Interviewer: Which surface of the target does this antibody Fv cover?

Designer: It covers the C-terminal part of formate dehydrogenase subunit delta from Alteromonadales: two helical stretches, rich in leucine and alanine, and the acidic loop between them. The structures and outcomes we discuss all come from computer models, and none has been checked by experiment.

Interviewer: The target sequence is: MSGTQIKNLVSMLNQIANNNNYKKTDEETAKIVANHLQKFWAVSMRNKMTQYLAEDGPELTNVSKLALAQLK

The starting Fv, numbered sequentially along each chain, is: VH: EVQLVQSGAEVKKPGESLKISCKGSGYTYTLYLIGWVRQMPGKGLEWMGIILPNLSTIRYSPSFQGQVTISADKSITTAYLQWSSLKASDTAMYYCARFTLLRGQDSIHWGQGTLVTVSS VL: DIVMTQTPLSSPVTLGQPASISCRSSQSLEMYSNIHRLYWLQQRPGQPPRLLIYEASNRASGVPDRFSGSGAGTDFTLKISRVEAEDVGVYYCMQRLRMPMTFGGGTKVEIK

Co-folded model of the target and the binder:
């Protein structure tokens, strides 16, 4: 996997999480983010992020990790 | 409290198969990795591989790819390490470890170890 | 792979005196500003490893305050301010920044 491609996806995912957290718990935000990823991200993009999570996902925020854990 | 309980010690012959287990308890979050670590007699720690049980995603250390199988049954919070054909050089202590993925938590818990002895 | 180098290999220490263990990584372990994916483990004789220090400087739950971690970038130190008999064992540093996770070779602390 390309390091630059992974960094870009991580940044996008973290930004989506950050943009949806107003007055919400991490669990509530993670649901919204997971629904967004299911609807709008290509399968290949989701797969890259779940593989990155399985590699400890160190640059992902906690909400981003929770969202990825909810994907099929 | 988080606990990882591993299956008991094994004495095997070369060529036999083996599956050892690591059962977790005492935690409410499901977002974690289970890793397997080998410690050969008198030696340091070696990472073998990890599984993310929520997504059934597995990553092996290159030295162990094709040598072992890692799996999990999340319905009973149990991870497994499996050999199809043991070698004498597999004699070692095997630890499982739970790596919490969420930052701001206690991040690593260890099982008690499973001693595997393979006599040539 | 990130190579983790520990010194010394063995640290015989008089009871009640300090001990200091060094760990150096082949690459920076910094993830965010001031956050380093460096961990210290203790393995007492006949026991599994135990987490002592997470993210370079934070003591894990139940770890006495005589243990402290410090360092940044590629250079990290574990200190024991007053070694007690229960501190005998092997200490490992470990990184979680890049897969595969890697361990230092270990430092044996023993009472002389």
């Amino acid at each position: 996997m390309s390091g630059t491609q992974i960094k870009n996806l991580v940044s996008m995912l973290n930004q989506i999480a950050n943009n949806n957290n107003y007055k919400k718990t991490d669990e509530e935000t993670a649901k919204i983010v997971a629904n967004h990823l299911q609807k709008f991200w290509a399968v290949s993009m989701r797969n890259k992020m779940t593989q990155y999570l399985a590699e400890d996902g160190p640059e992902l925020t906690n909400v981003s990790k929770l969202a990825l854990a909810q994907l099929k | 409290e988080v606990q990882l309980v591993q299956s008991g010690a094994e004495v095997k012959k070369p060529g036999e198969s083996l599956k050892i287990s690591c059962k977790g308890s005492g935690y409410t979050y499901t977002l974690y990795l289970i890793g397997w670590v080998r410690q050969m007699p008198g030696k340091g720690l070696e990472w073998m591989g990890i599984i993310l049980p929520n997504l059934s995603t597995i990553r092996y250390s290159p030295s162990f790819q094709g040598q072992v199988t890692i799996s999990a049954d999340k319905s009973i919070t149990t991870a497994y390490l499996q050999w199809s054909s043991l070698k004498a050089s597999d004699t070692a202590m095997y630890y499982c470890a739970r790596f919490t993925l969420l930052r701001g938590q206690d991040s690593i818990h260890w099982g008690q170890g499973t001693l595997v002895t393979v006599s040539s | 792979d990130i190579v983790m180098t520990q010194t010394p290999l063995s640290s015989p220490v008089t009871l009640g005196q300090p001990a200091s263990i060094s760990c150096r990584s082949s690459q920076s372990l910094e993830m965010y500003s001031n956050i380093h994916r460096l961990y210290w483990l203790q393995q007492r004789p006949g026991q599994p490893p135990r987490l002592l220090i997470y993210e370079a400087s934070n003591r894990a739950s139940g770890v006495p305050d005589r243990f402290s971690g410090s360092g940044a970038g590629t250079d990290f130190t574990l200190k024991i301010s007053r070694v007690e008999a229960e501190d005998v064992g092997v200490y490992y540093c470990m990184q979680r920044l890049r897969m595969p996770m890697t361990f230092g070779g270990g430092t044996k602390v023993e009472i002389k």

Binder residues carry a VH or VL label, and the rest are the target's. What happens with L to V at VH position 55 and R to A at VL position 96?

Designer: Predicted binding is much weaker. In the parent sequence, meaning the best design so far, VH L55 rests against T50 and VL R96 forms a salt bridge with D56. The variant cannot be placed reliably, and the two mutations' effects cannot be separated.

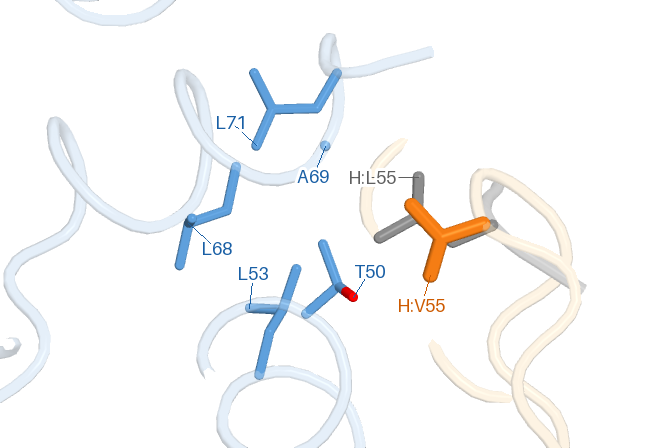
L to V at VH position 55, old side chain gray and new orange, with target T50, L53, L68, A69 and L71 in blue. In every panel, a dashed line is a polar contact in that particular model; the text follows the consensus of the predictions, so the two can differ.

Interviewer: And R to H at VL position 96 alone?

Designer: That is expected to hurt badly, and no dependable binding mode emerges. Histidine is shorter than arginine and mostly uncharged, so it probably cannot maintain the salt bridge to D56.

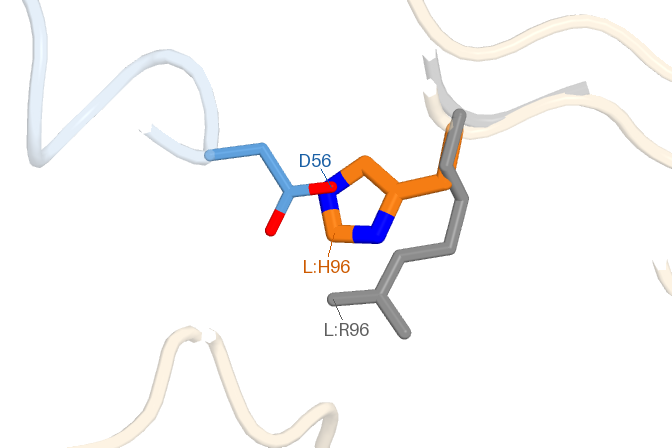
R to H at VL position 96, overlaid on the parent's pose, with target D56.

Interviewer: What about L to Q at VH position 102 with M to N at VL position 101?

Designer: Predicted binding is reduced. VH L102, in CDR-H3, lies against N62, K65 and L66, whereas glutamine only grazes N62. VL position 101 loses its faint contact with D56. Lost hydrophobic packing is a plausible cause, though either mutation could contribute.

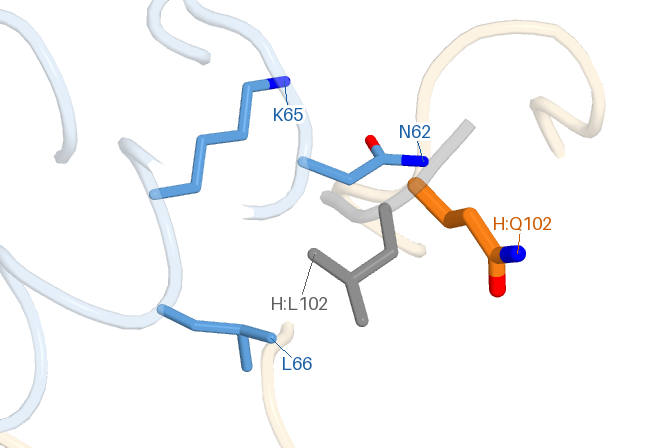
L to Q at VH position 102, with target N62, K65 and L66.

Interviewer: Suppose we combine L to Y at VH position 102 with R to Q at VL position 37.

Designer: The pair is predicted to be strongly deleterious, leaving the complex uncertain. VL R37, in CDR-L1, normally pairs with D56 and leans on P58. Glutamine lacks its charge, and tyrosine may fit poorly where the leucine sits.

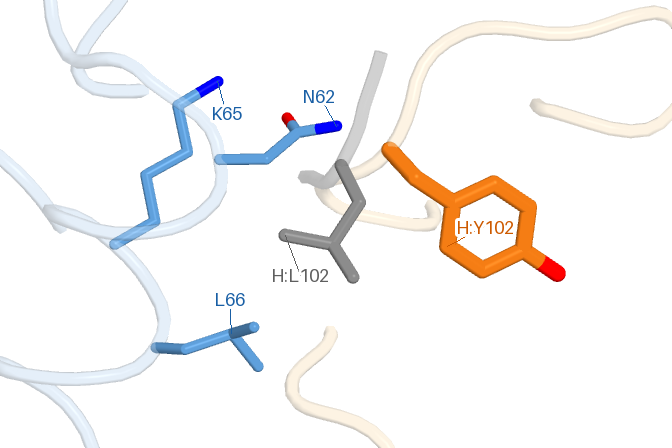
L to Y at VH position 102, overlaid on the parent's pose, with target N62, K65 and L66.

Interviewer: How does R to N at VL position 96 fare?

Designer: Predicted binding falls sharply, again without a trustworthy pose. Asparagine is polar but short and neutral, which suggests that D56 needs charge or reach from this position.

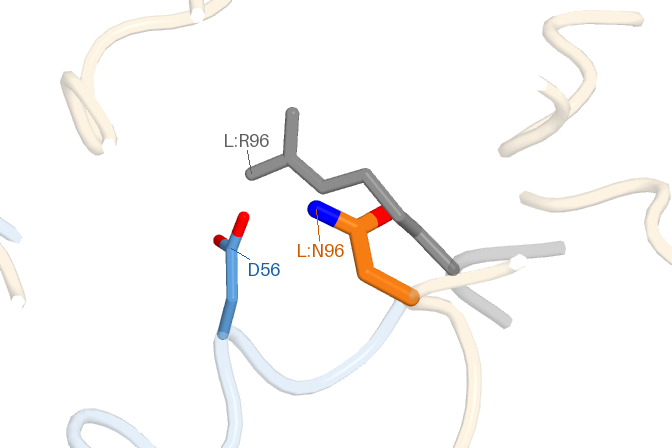
R to N at VL position 96, with target D56.

Interviewer: And N to D at VH position 54 with R to K at VL position 37?

Designer: Together they are expected to hurt. Lysine keeps the charge but holds neither D56 nor P58, and aspartate loses the asparagine's slight touch on A69. The binder shifts, shedding some VH packing. Arginine's longer reach may matter, although this variant does not isolate it.

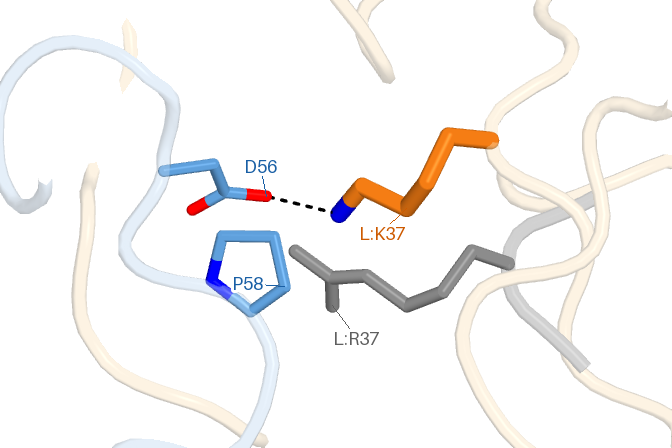
R to K at VL position 37, with target D56 and P58.

Interviewer: What follows from L to R at VH position 101 and L to I at VL position 97?

Designer: Predicted binding is greatly reduced, with no reliable pose to inspect. VH L101 nestles against L53 and D56 and makes a backbone hydrogen bond to K65, while VL L97 only brushes P58. I suspect the long, charged arginine fits badly, but that is an inference.

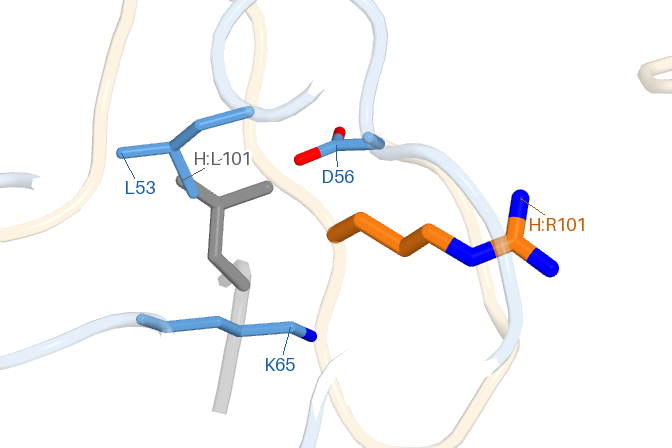
L to R at VH position 101, with target L53, D56 and K65.

Interviewer: Take L to F at VH position 102 with Y to V at VL position 32.

Designer: Predicted binding is weaker. Phenylalanine keeps the leucine's contacts with N62 and L66 but misses K65. Valine scarcely reaches E59, giving up the tyrosine's packing and its hydrogen bond to that residue's backbone. Either loss could matter.

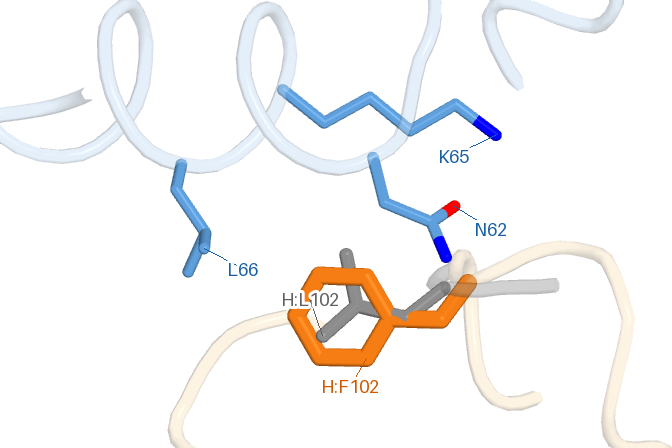
L to F at VH position 102, with target N62, K65 and L66.

Interviewer: What about N to E at VH position 54 and I to T at VH position 58?

Designer: This pair is predicted to be beneficial, and both mutations enter the parent sequence. Their own contacts do not explain it: VH position 54 still skims A69, and VH position 58 has no lasting target contact before or after. Nearby VH R59 gains packing and a hydrogen bond with Q51, so the effect may be indirect.

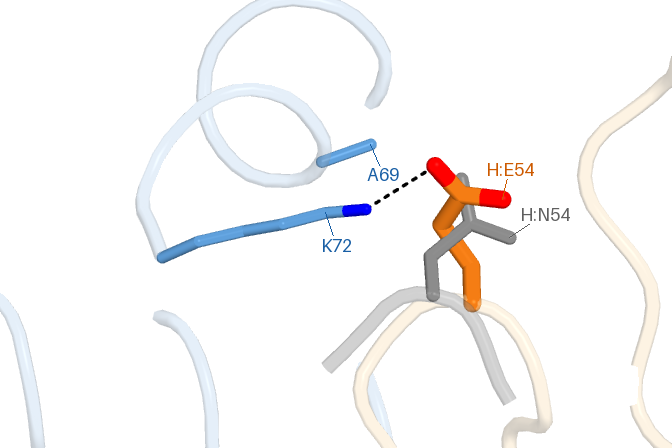
N to E at VH position 54, with target A69 and K72.

Interviewer: And I to T at VL position 35 with M to K at VL position 101?

Designer: Predicted binding is improved, so both are carried forward. Where methionine simply lies against D56, lysine forms a salt bridge, joining VL R37 and VL R96 around that aspartate. This may outweigh the loss of the bridge between VL R98 and E59. VL position 35 stays off the target, though its contribution cannot be excluded.

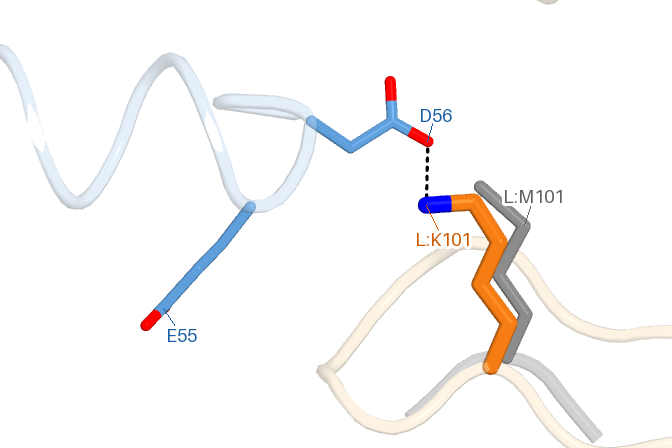
M to K at VL position 101, with target E55 and D56.

Interviewer: What does R to K at VL position 96 do?

Designer: It is predicted to be deleterious. The salt bridge with D56 survives, although VH L31 loses contact with L53. Charge alone seems insufficient, and arginine's broad guanidinium group probably meets the carboxylate with better geometry.

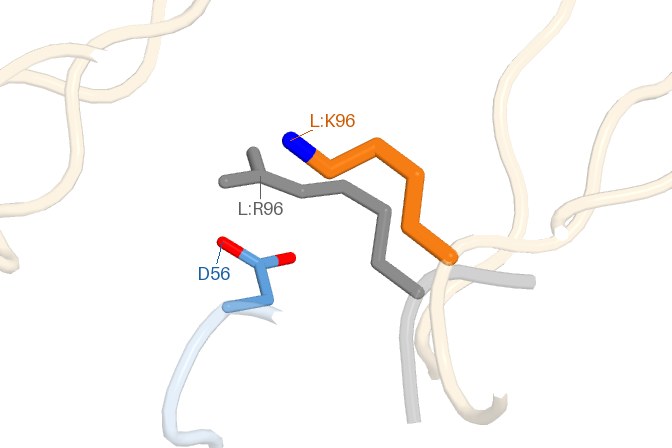
R to K at VL position 96, with target D56.

Interviewer: How about M to Y at VL position 99?

Designer: That is expected to help, and it joins the parent sequence. Both side chains sit against E55 from CDR-L3, and VL L97 loses its packing with P58, so the contacts offer no clear explanation. Perhaps the ring presents a broader, more rigid surface.

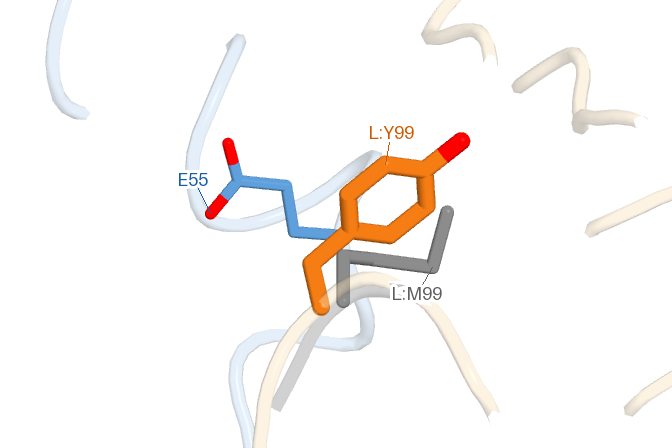
M to Y at VL position 99, with target E55.

Interviewer: Consider L to N at VH position 33 with R to N at VH position 59.

Designer: Predicted binding is far weaker. VH position 33 trades packing against A54 and D56 for a hydrogen bond to the A54 backbone. VH N59 hydrogen-bonds to Q51 and still touches E55, but the salt bridge is gone. The new hydrogen bonds apparently cannot repay the lost packing and charge pairing.

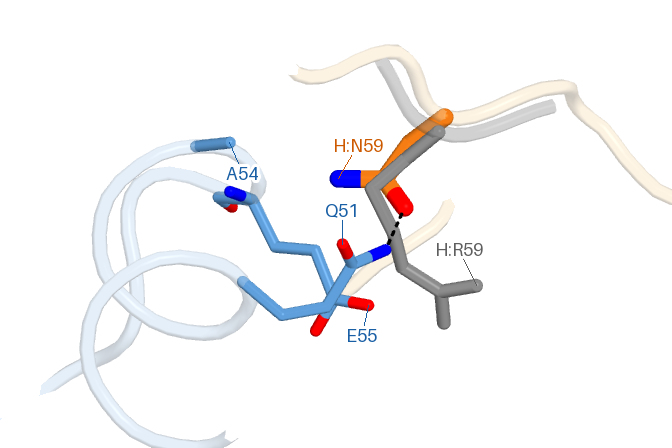
R to N at VH position 59, with target Q51, A54 and E55.

Interviewer: And L to N at VH position 55 alone?

Designer: It is expected to hurt. This CDR-H2 leucine spans T50 and A69, whereas asparagine makes only glancing contact with T50, L68 and A69. That largely nonpolar patch seems to prefer a sizeable hydrophobic partner.

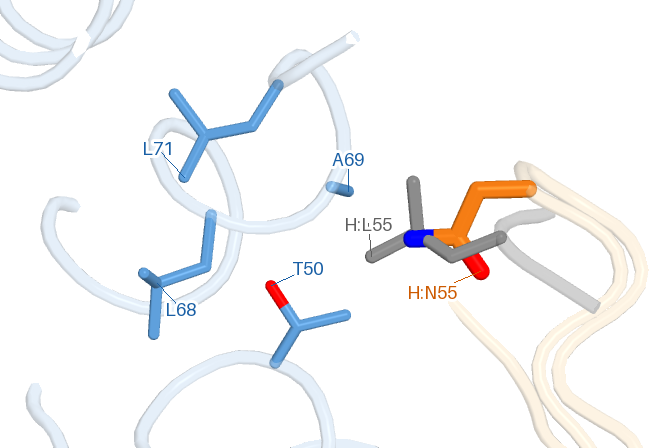
L to N at VH position 55, with target T50, L68, A69 and L71.

Interviewer: What happens with L to I at VH position 33 and L to N at VH position 101?

Designer: Predicted binding drops steeply. Isoleucine keeps D56 but loses A54. Asparagine abandons L53 and K65 for the loop, hydrogen-bonding to D56 and the backbone of D56 and G57. The binder moves, and VH L31, VH L55 and VH L102 each lose a helix contact. Added polar contacts again seem a poor exchange for hydrophobic fit.

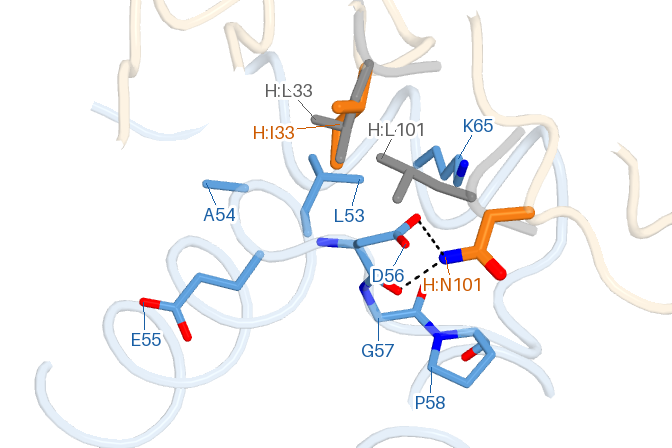
L to N at VH position 101 and L to I at VH position 33, the old binder overlaid on the new pose, with target L53, A54, E55, D56, G57, P58 and K65.

Interviewer: And R to H at VH position 59 with R to V at VL position 37?

Designer: Predicted binding is reduced. Histidine lies against Q51, A54 and E55 without arginine's salt bridge to E55, and valine loses both D56 and P58. Removing positive charge opposite these acids is the likely cost, though the share of each mutation is unknown.

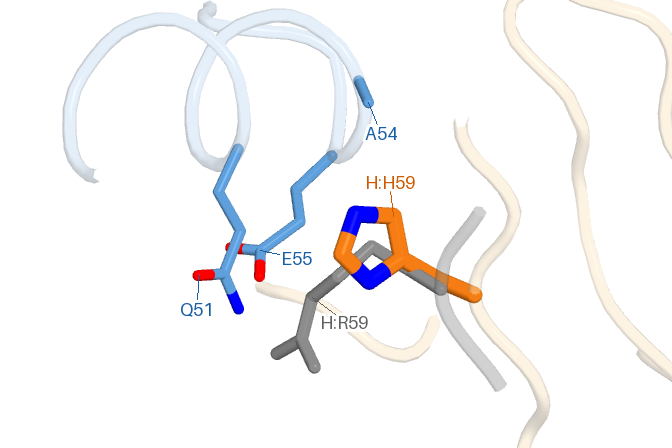
R to H at VH position 59, with target Q51, A54 and E55.

Interviewer: Which design comes out best overall?

Designer: The one carrying VH E54, VH T58, VL T35, VL Y99 and VL K101, whose predicted binding is much stronger than the starting design's. Its sequence is: VH: EVQLVQSGAEVKKPGESLKISCKGSGYTYTLYLIGWVRQMPGKGLEWMGIILPELSTTRYSPSFQGQVTISADKSITTAYLQWSSLKASDTAMYYCARFTLLRGQDSIHWGQGTLVTVSS VL: DIVMTQTPLSSPVTLGQPASISCRSSQSLEMYSNTHRLYWLQQRPGQPPRLLIYEASNRASGVPDRFSGSGAGTDFTLKISRVEAEDVGVYYCMQRLRYPKTFGGGTKVEIK

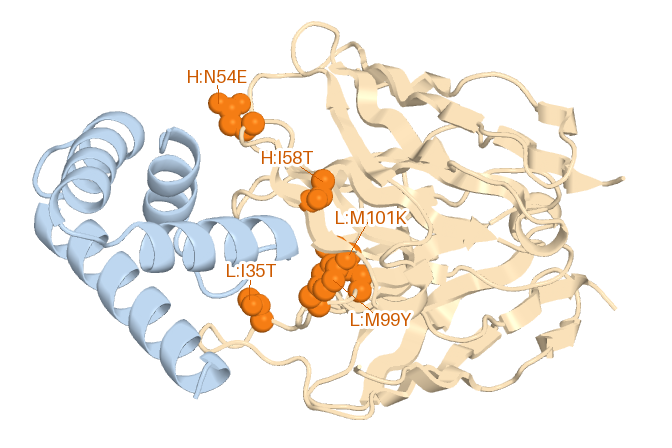
The whole final complex, target pale blue and binder pale orange, with side chains that differ from the start as orange spheres.

Interviewer: So what does this target want from a binder?

Designer: The predictions favor positive charge around its acidic residues: VL R37, VL R96 and VL K101 at D56, and VH R59 at E55, with tyrosine alongside at VL position 99. The evidence is clearest at VL position 96, where even lysine falls short of arginine.

Over the helices, they favor leucine at VH positions 33, 55, 101 and 102, although only VH L55 is supported by a single mutation. VH L31 and VH L52 extend that surface in the model. They disfavor neutralizing or shortening the arginines, and swapping those leucines for polar or bulkier side chains, even when new hydrogen bonds form.